Nanobody substitutions against an SDR family oxidoreductase

One lysine stands out at this site: it is the only charged residue the starting binder touches, on a surface otherwise made mostly of oily side chains and small alanines. The target is an SDR family NAD(P)-dependent oxidoreductase from Gammaproteobacteria, and the binder is a nanobody of 114 residues. The structures described here are models, and every verdict on binding comes from computed interface scores, not from experiment.

Target sequence: MTRYVLRDRVIAITGATGGLGRAAAIALRGKGAKLVLLDLDRDSLNALAIDLGGPGVAAGWVADACSLQSLEAALKHAAGHFGGIDVVIAGAGIGSPESLESMEPAAFDRVVDINLNGVWRTFRAALPYVKARQGYLLAISSMAALAFAWSSSPRASGWGVFIRRSSRRR

Starting nanobody: QVQLQESGGGLVQAGGSLRLSCAASGSIDDIVLAGWYRQAPGKQREFVAISIFEITLAAGSVKGRFTISRDNAKNTVYLQMNSLEPEDTAVYYCNVIVGAYLYWGQGTQVTVSA

Structure prediction before any mutation:
């Protein structure tokens, strides 16, 4: 078990209304976390937020993992609503059970754009808030087990790399 | 540097149980995320279960049957697999995030006979 206490942390989840994202939202809410729910469908977001306890502890914003600008706008509003963001979980993705041999090139490109580039966009948009809170940037996906943790650091490197908290300056 | 070694795989009859272990060695700080994935022949690697902070999640196909857990004192991640089915036959891989880096194990074979 990690020593990171989840109670009252503000945790944003992309793909929040999908299977894995919804499961994460429910589990985190059960640990007392406040939730920023991000997905494409407003009605699904509203229903989930109500199920999780309403806008004092869970609220939804429409955001498209294919648009950095969309993610930036959603996270700005969410940070205003909850007073900041501690953790971001990139859970948005589309699955394709087809083999590489049988998948059409355009379909493969879309999977890569959402599942890989979308993670980068999500982390890029969230970085200012998560750094301010010394929090985490994490990714989960049914296709890729690539998971990234992030903590605040003067030497934070590119996407997906978690830079350990530096020791005190000398 | 972190090294992961999976163990506990093998041949088991349908309905049986196995516990997989993933021992982490090397320079270990707190593990933020640990996970189990599997790859059946001819298929893409798929998510099985993960542990993030103090929560756990499992894929729908294994929910209720497989449980991920950790022993932080031993730097070991477990996958308890109950009610095994032939469709669970695969190479199982663990991963962990330590610091800023994701590490993968080499995999352990699980074979479930009818």
């Amino acid at each position: 078990m990690t020593r990171y206490v989840l109670r009252d942390r503000v945790i944003a989840i992309t793909g929040a209304t999908g299977g894995l994202g919804r499961a994460a939202a429910i589990a985190l809410r059960g640990k007392g976390a406040k939730l920023v729910l991000l997905d494409l469908d407003r009605d699904s977001l509203n229903a989930l937020a109500i199920d999780l306890g309403g806008p004092g502890v869970a609220a939804g914003w429409v955001a498209d993992a294919c648009s950095l600008q969309s993610l930036e706008a959603a996270l700005k509003h969410a940070a205003g609503h909850f007073g900041g963001i501690d953790v971001v979980i990139a859970g948005a993705g589309i699955g394709s059970p087809e083999s590489l041999e049988s998948m059409e090139p355009a379909a493969f490109d879309r999977v890569v754009d959402i599942n890989l580039n979308g993670v980068w966009r999500t982390f890029r948009a969230a970085l200012p808030y998560v750094k301010a809170r010394q929090g985490y940037l994490l990714a989960i996906s049914s296709m890729a087990a690539l998971a990234f943790a992030w903590s605040s650091s003067p030497r934070a490197s590119g996407w997906g790399v978690f830079i350990r908290r530096s020791s005190r300056r000398r | 540097q972190v090294q992961l070694q999976e163990s506990g795989g093998g041949l088991v009859q349908a309905g049986g149980s196995l516990r997989l272990s993933c021992a982490a060695s090397g320079s270990i700080d707190d593990i933020v995320l640990a996970g189990w994935y599997r790859q059946a022949p001819g298929k893409q690697r798929e998510f099985v279960a993960i542990s993030i902070f103090e929560i756990t999640l499992a894929a729908g196909s294994v929910k209720g049957r497989f449980t991920i857990s950790r022993d932080n004192a031993k730097n070991t991640v477990y996958l308890q697999m109950n009610s095994l089915e032939p469709e669970d036959t695969a190479v199982y891989y663990c991963n962990v995030i330590v610091g800023a880096y994701l590490y993968w194990g080499q995999g352990t074979q699980v074979t479930v006979s009818a």

Residues are numbered sequentially along each chain, not by an antibody scheme. The lysine is the target's K31, on a helix that also offers L20, A23, A24, A27 and L28. In the starting model, the binder's CDR2 covers this helix: E54 lies against L6 and K31, I55 against A27, L28 and K31, and L57 against L20, A23 and A24. Beside them, F53 fills an oily pocket formed by the target's Y4, L6, V87, Y136 and L138. CDR1 contributes V32, which rests on Y136, while I97 in CDR3 meets A147. Each trial below is compared with the current lead, meaning the best design up to that point.

Trial 1. The substitutions are L33N in CDR1 and L102G in CDR3. L33 only grazes the target's I140 and A147, and L102 has no steady contact. Computed binding is essentially unchanged, and the starting design remains the current lead. The binder shifts in the model, and N33 now brushes A139. Since neither leucine holds much of the target beforehand, there is probably little to lose at these two positions. Contacts from I50 to I140 and from N72 to M1 also disappear, without a visible cost.

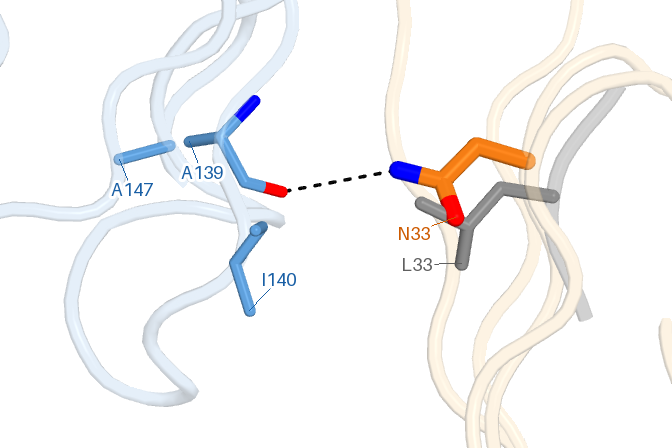
Close-up of L33N with target residues A139, I140 and A147; the old side chain is gray, the new one orange and the target blue. Each close-up shows one of several predicted models, with close polar atoms joined by dashes; the text follows the consensus of the predictions, so the two can differ.

Trial 2. This trial combines E54R in CDR2 with I97F in CDR3. E54 sits against L6 and K31, and I97 against A147. The variant scores far below the current lead, which stays in place. The model gives no reliable placement for the new side chains, so their contacts cannot be read. A likely factor is charge: E54R puts a positive side chain where an acid had faced the positive K31. The larger F97 may contribute too, and the trial does not separate them.

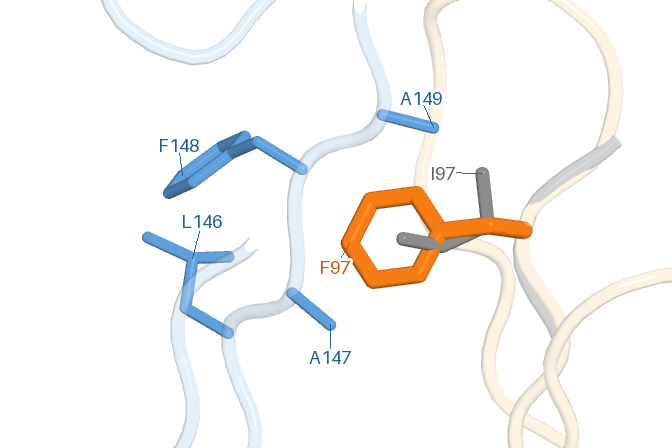
Close-up of I97F, laid onto the earlier design's pose, with target residues L146, A147, F148 and A149.

Trial 3. Four substitutions come together: D29S and I31V in CDR1, I55V in CDR2 and A100S in CDR3. D29 and I31 have no steady contact, I55 covers A27, L28 and K31, and A100 skims A149, G160, V161 and I163. The score is level with that of the current lead, so nothing is carried forward. V55 keeps A27 and K31 but lets go of L28, S29 gains contact with M1, and S100 still only skims its neighbors. All four changes are modest in size, which may be why the balance holds.

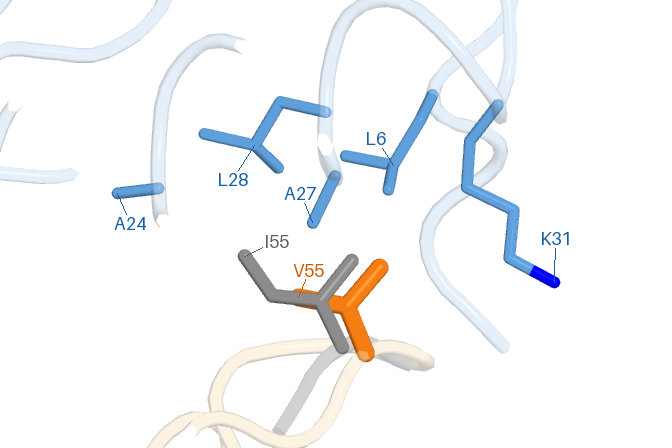
Close-up of I55V with target residues L6, A24, A27, L28 and K31.

Trial 4. The set is D29F and L33M in CDR1 with F53I and L57F in CDR2. D29 is free of steady contact and L33 grazes I140 and A147, whereas F53 fills the pocket of Y4, L6, V87, Y136 and L138, and L57 lies on L20, A23 and A24. Together they are predicted to destabilize the complex severely, and the current lead is kept. No trustworthy pose emerges. One plausible contributor is the loss of F53's aromatic ring from a pocket that contains two tyrosines, but four simultaneous changes leave the blame unassigned.

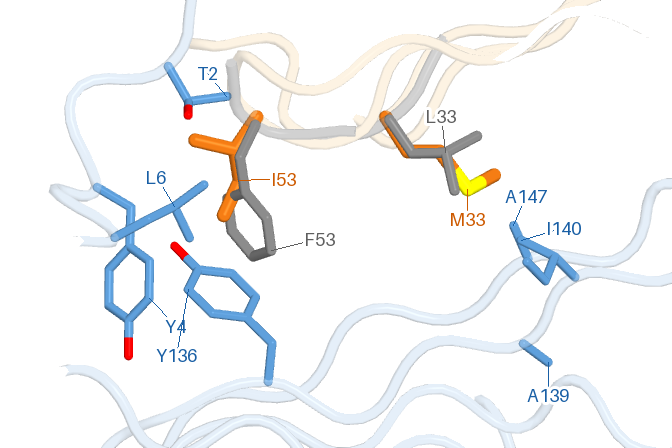
Close-up of F53I and L33M, laid onto the earlier design's pose, with target residues T2, Y4, L6, Y136, A139, I140 and A147.

Trial 5. Here V32P in CDR1 is paired with G99D in CDR3. V32 rests on Y136, and G99 scarcely meets A149. The modelled interaction gets stronger, and this pair becomes the current lead. P32 covers both Y136 and L138, while D99 makes no steady contact of its own. The binder also shifts, bringing a hydrogen bond from D30 to Y136 and new packing of Q44 on F148 and A100 on R164. The wider oily contact of P32 probably helps, though G99D arrives with it.

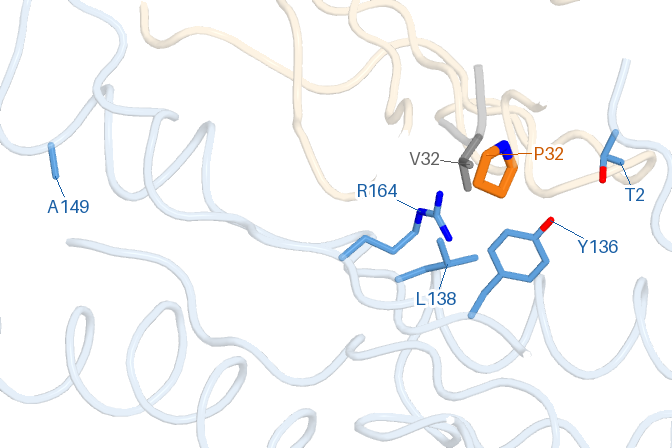
Close-up of V32P with target residues T2, Y136, L138, A149 and R164.

Trial 6. E54D in CDR2 shortens the acid that touches L6 and K31, and V98I enlarges a CDR3 residue with no steady contact. The result is a predicted loss, so the current lead does not change. D54 still meets K31 but no longer L6, perhaps because its side chain is shorter. P32 also loses L138 and F53 loses V87. I98 gains nothing steady, and the two substitutions cannot be judged separately.

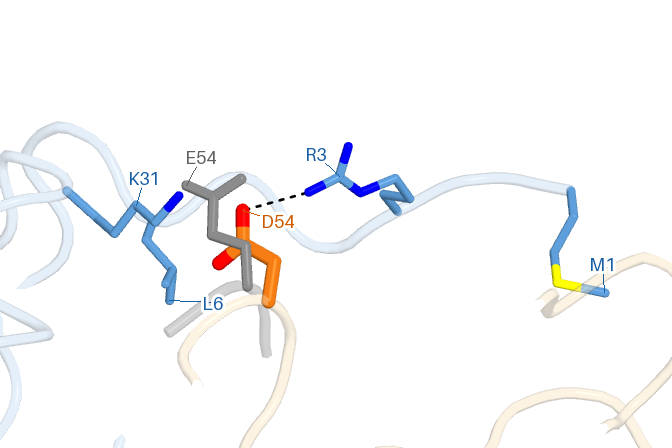
Close-up of E54D with target residues M1, R3, L6 and K31.

Trial 7. E54D returns, this time with I52L, also in CDR2. E54 touches L6 and K31, and I52 touches I140. Scores for the variant and the current lead are about equal, and the lead stays. D54 again keeps K31 and gives up L6, so that lost contact alone does not account for the drop in trial 6. L52 moves to I89, another oily neighbor, which may be why this exchange is tolerated. The binder shifts, with L102 and W104 gaining alanine contacts while Q44 and A100 lose theirs.

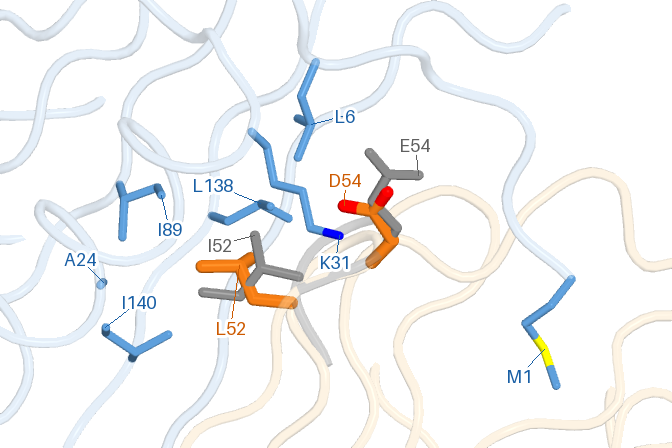
Close-up of E54D and I52L with target residues M1, L6, A24, K31, I89, L138 and I140.

Trial 8. D30T in CDR1 removes the acid that hydrogen-bonds to Y136, and I55V in CDR2 trims a side chain lying on A24, A27 and L28. Computed binding goes up, and both substitutions enter the current lead. T30 merely brushes T2 and Y136, while V55 meets A27, L28 and K31. After a shift in pose, D29 forms hydrogen bonds to T2 through both its backbone and its side chain, and I52 reaches I89. These new bonds may outweigh the one lost at position 30, but the trial cannot say which substitution matters.

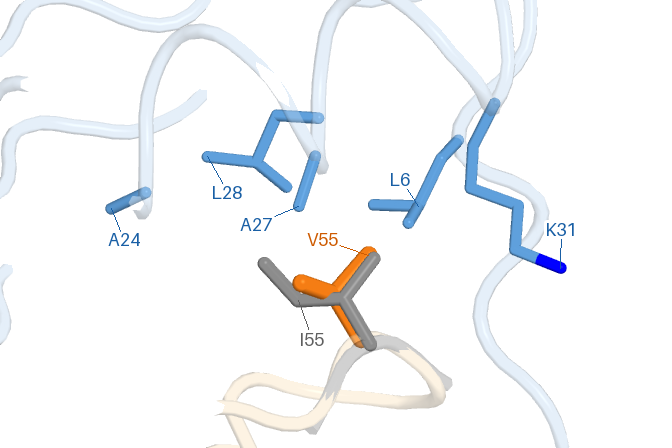
Close-up of I55V with target residues L6, A24, A27, L28 and K31.

Trial 9. The pair is T30G in CDR1 and I97P in CDR3. T30 brushes T2 and Y136, and I97 has no steady contact. The prediction barely moves, and the current lead is retained. P97 now packs against F162, and both L33 and F53 gain L138. Against that, D29 loses its hydrogen bonds to T2 and I52 leaves I89. Gains in oily contact and losses in hydrogen bonding may simply cancel.

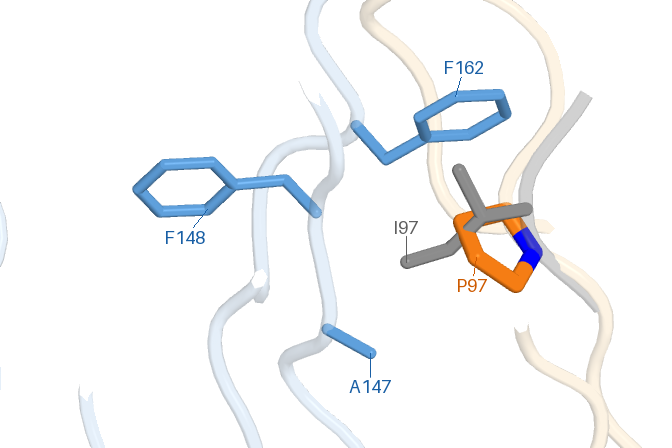
Close-up of I97P, with the old binder laid onto the new pose, and target residues A147, F148 and F162.

Trial 10. D29L and T30S in CDR1 join D99P and A100F in CDR3. D29 hydrogen-bonds to T2, T30 brushes T2 and Y136, D99 is without steady contact, and A100 grazes F162. The variant scores below the current lead, which is kept. L29 only grazes T2 and F100 only grazes V161, although P99 does gain Y136. Leucine's side chain cannot hydrogen-bond, a likely part of the cost, but the other three changes may share it.

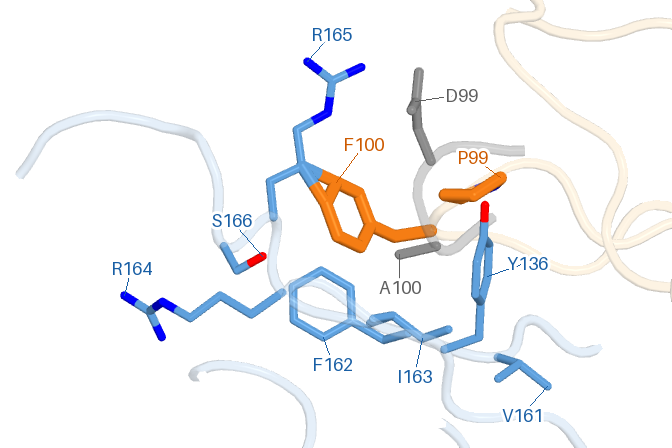
Close-up of A100F and D99P with target residues Y136, V161, F162, I163, R164, R165 and S166.

Trial 11. Two neighbors in CDR2 change: F53Y, in the pocket of Y4, L6, V87 and Y136, and E54Q, at a residue that touches K31 and forms a salt bridge with R3. A large predicted loss follows, and the current lead stands. The model does not settle on a dependable pose. Glutamine is neutral and cannot keep a salt bridge, which is one probable reason. Tyrosine's added hydroxyl in an oily pocket is another possible burden, and the pair leaves the two unresolved.

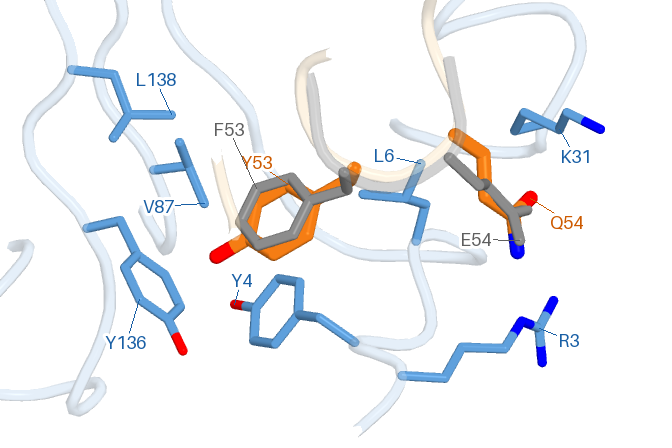
Close-up of F53Y and E54Q, laid onto the earlier design's pose, with target residues R3, Y4, L6, K31, V87, Y136 and L138.

Trial 12. I52Y in CDR2 replaces a side chain resting on I89, and D99Y in CDR3 replaces one with no steady contact. The modelled interaction gets much weaker, leaving the current lead as it was. Neither tyrosine can be placed with confidence. At position 52 the ring is much bulkier than isoleucine and may not fit, but D99Y could equally be responsible.

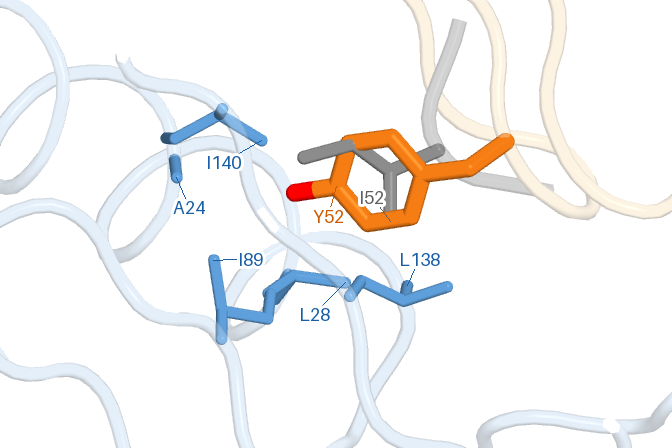
Close-up of I52Y with target residues A24, L28, I89, L138 and I140.

Trial 13. Both substitutions are in CDR1: D29Y, at the residue hydrogen-bonded to T2, and L33M, at a residue packed on I140. Together they are predicted to weaken the complex, and the current lead remains. Y29 keeps the backbone hydrogen bond to T2 and covers T2 and S167, but the side-chain bond is gone. M33 turns to L138 and A139. T30 picks up a hydrogen bond to Y136, while N72 loses its backbone bond to M1. With gains and losses mixed, the contacts do not clearly explain the drop.

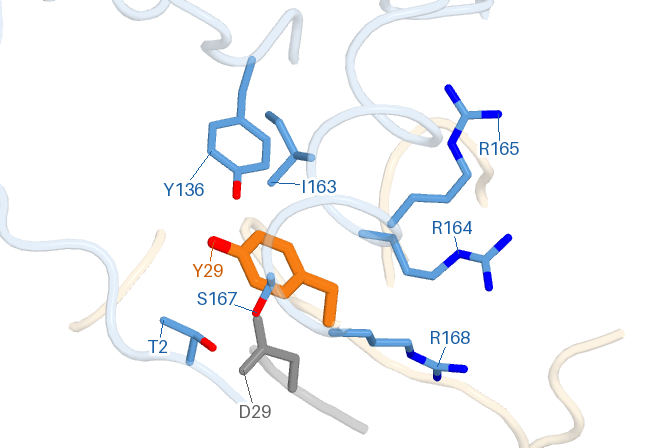
Close-up of D29Y with target residues T2, Y136, I163, R164, R165, S167 and R168.

Trial 14. P32L in CDR1 affects the contact with Y136 and L138, and L57W in CDR2 affects the one with L20, A23 and A24. Computed binding falls steeply, and neither change is adopted. The pose is too uncertain to yield contacts. Tryptophan is far larger than leucine and probably crowds the helix, although P32L may also carry some of the loss.

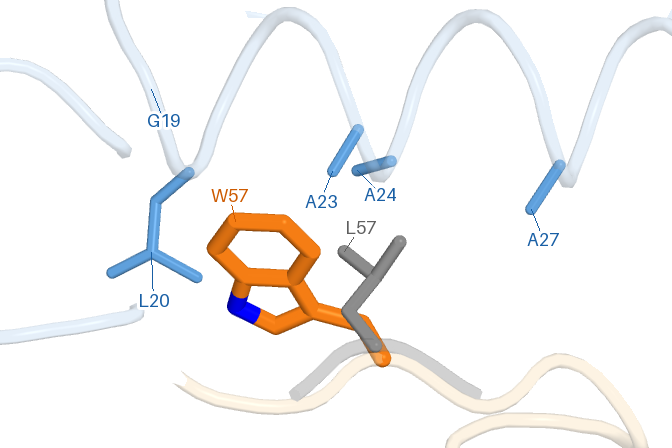
Close-up of L57W with target residues G19, L20, A23, A24 and A27.

Trial 15. D29Q, T30H and P32I alter CDR1, and I52M alters CDR2. D29 hydrogen-bonds to T2, T30 brushes T2 and Y136, P32 covers Y136 and L138, and I52 rests on I89. The score lands far below the current lead, which holds its place. Q29 and H30 touch nothing steadily, I32 keeps Y136 but not L138, and M52 stays on I89. N72 also loses M1. The weakened hold on T2 and M1 is a reasonable suspect, with no single substitution identified.

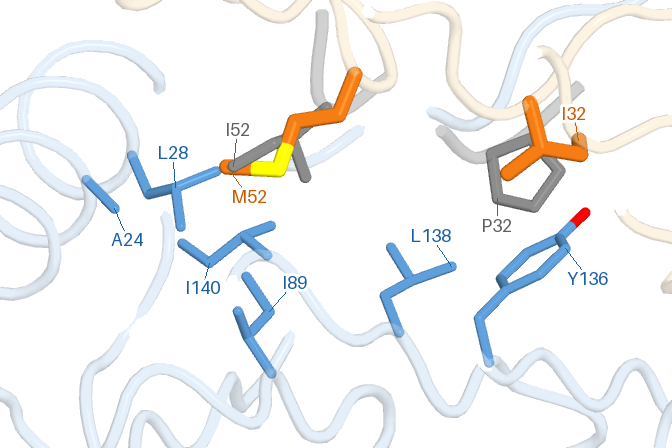
Close-up of I52M and P32I with target residues A24, L28, I89, Y136, L138 and I140.

Trial 16. T30D in CDR1 is combined with I97P, A100S and L102S in CDR3. T30 brushes T2 and Y136, I97 has no steady contact, A100 grazes F162, and L102 grazes V161. The group is predicted to stabilize the complex, and all four become part of the current lead. D30 packs on M1 and Y136 and hydrogen-bonds to Y136; P97 covers G160 and V161. S100 and S102 touch the target only lightly. W104 gains W159, whereas D29 gives up its bonds to T2. The restored bond at D30 and the new contact at P97 are likely contributors, not proven ones.

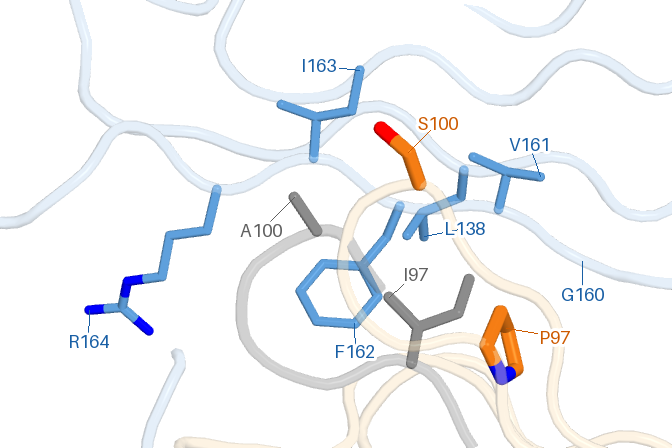
Close-up of I97P and A100S with target residues L138, G160, V161, F162, I163 and R164.

The design from trial 16 is the overall best, with a large predicted gain over the starting nanobody. It differs from the start by V32P, I55V, I97P, G99D, A100S and L102S; position 30 is aspartate again.

Final nanobody: QVQLQESGGGLVQAGGSLRLSCAASGSIDDIPLAGWYRQAPGKQREFVAISIFEVTLAAGSVKGRFTISRDNAKNTVYLQMNSLEPEDTAVYYCNVPVDSYSYWGQGTQVTVSA

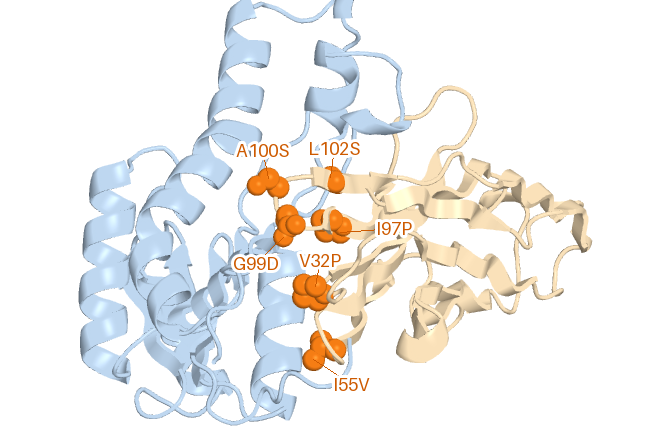
The whole final complex, with the target pale blue, the binder pale orange, and the side chains that differ from the start shown as orange spheres.

What this target wants from a binder

The predictions favor a CDR2 that is oily with one acid in it. F53 fills the pocket of Y4, L6, V87, Y136 and L138, and both replacements tried, isoleucine and tyrosine, come with large losses. L57 suits the small residues of the helix, while phenylalanine and tryptophan there also accompany large losses. Next to them, E54 forms a salt bridge with K31 in the final model. Arginine and glutamine at 54 appear only in much weaker designs; aspartate gives one loss and one even result. Valine serves well at 55. At 52, leucine is tolerated, whereas tyrosine and methionine occur in poor combinations.

In CDR1, proline at 32 looks best against Y136 and L138, since leucine and isoleucine both appear in steep declines. D30 can hydrogen-bond to Y136, but threonine there also came with a gain, so the acid is helpful at most. L33 tolerates asparagine in one trial, and methionine appears only in losing sets. Larger side chains at 29 are best avoided, though D29's bonds to T2 are not essential.

CDR3 favors proline at 97 and small residues at 100; phenylalanine at either position accompanies a loss. In the framework, R45 hydrogen-bonds to S157, N72 to the backbone of M1, and W104 covers R155, S157, G158 and W159. None of these three was varied, so their value is inferred from contacts alone. Most substitutions were tested in groups, and each of these preferences would be firmer if tested singly.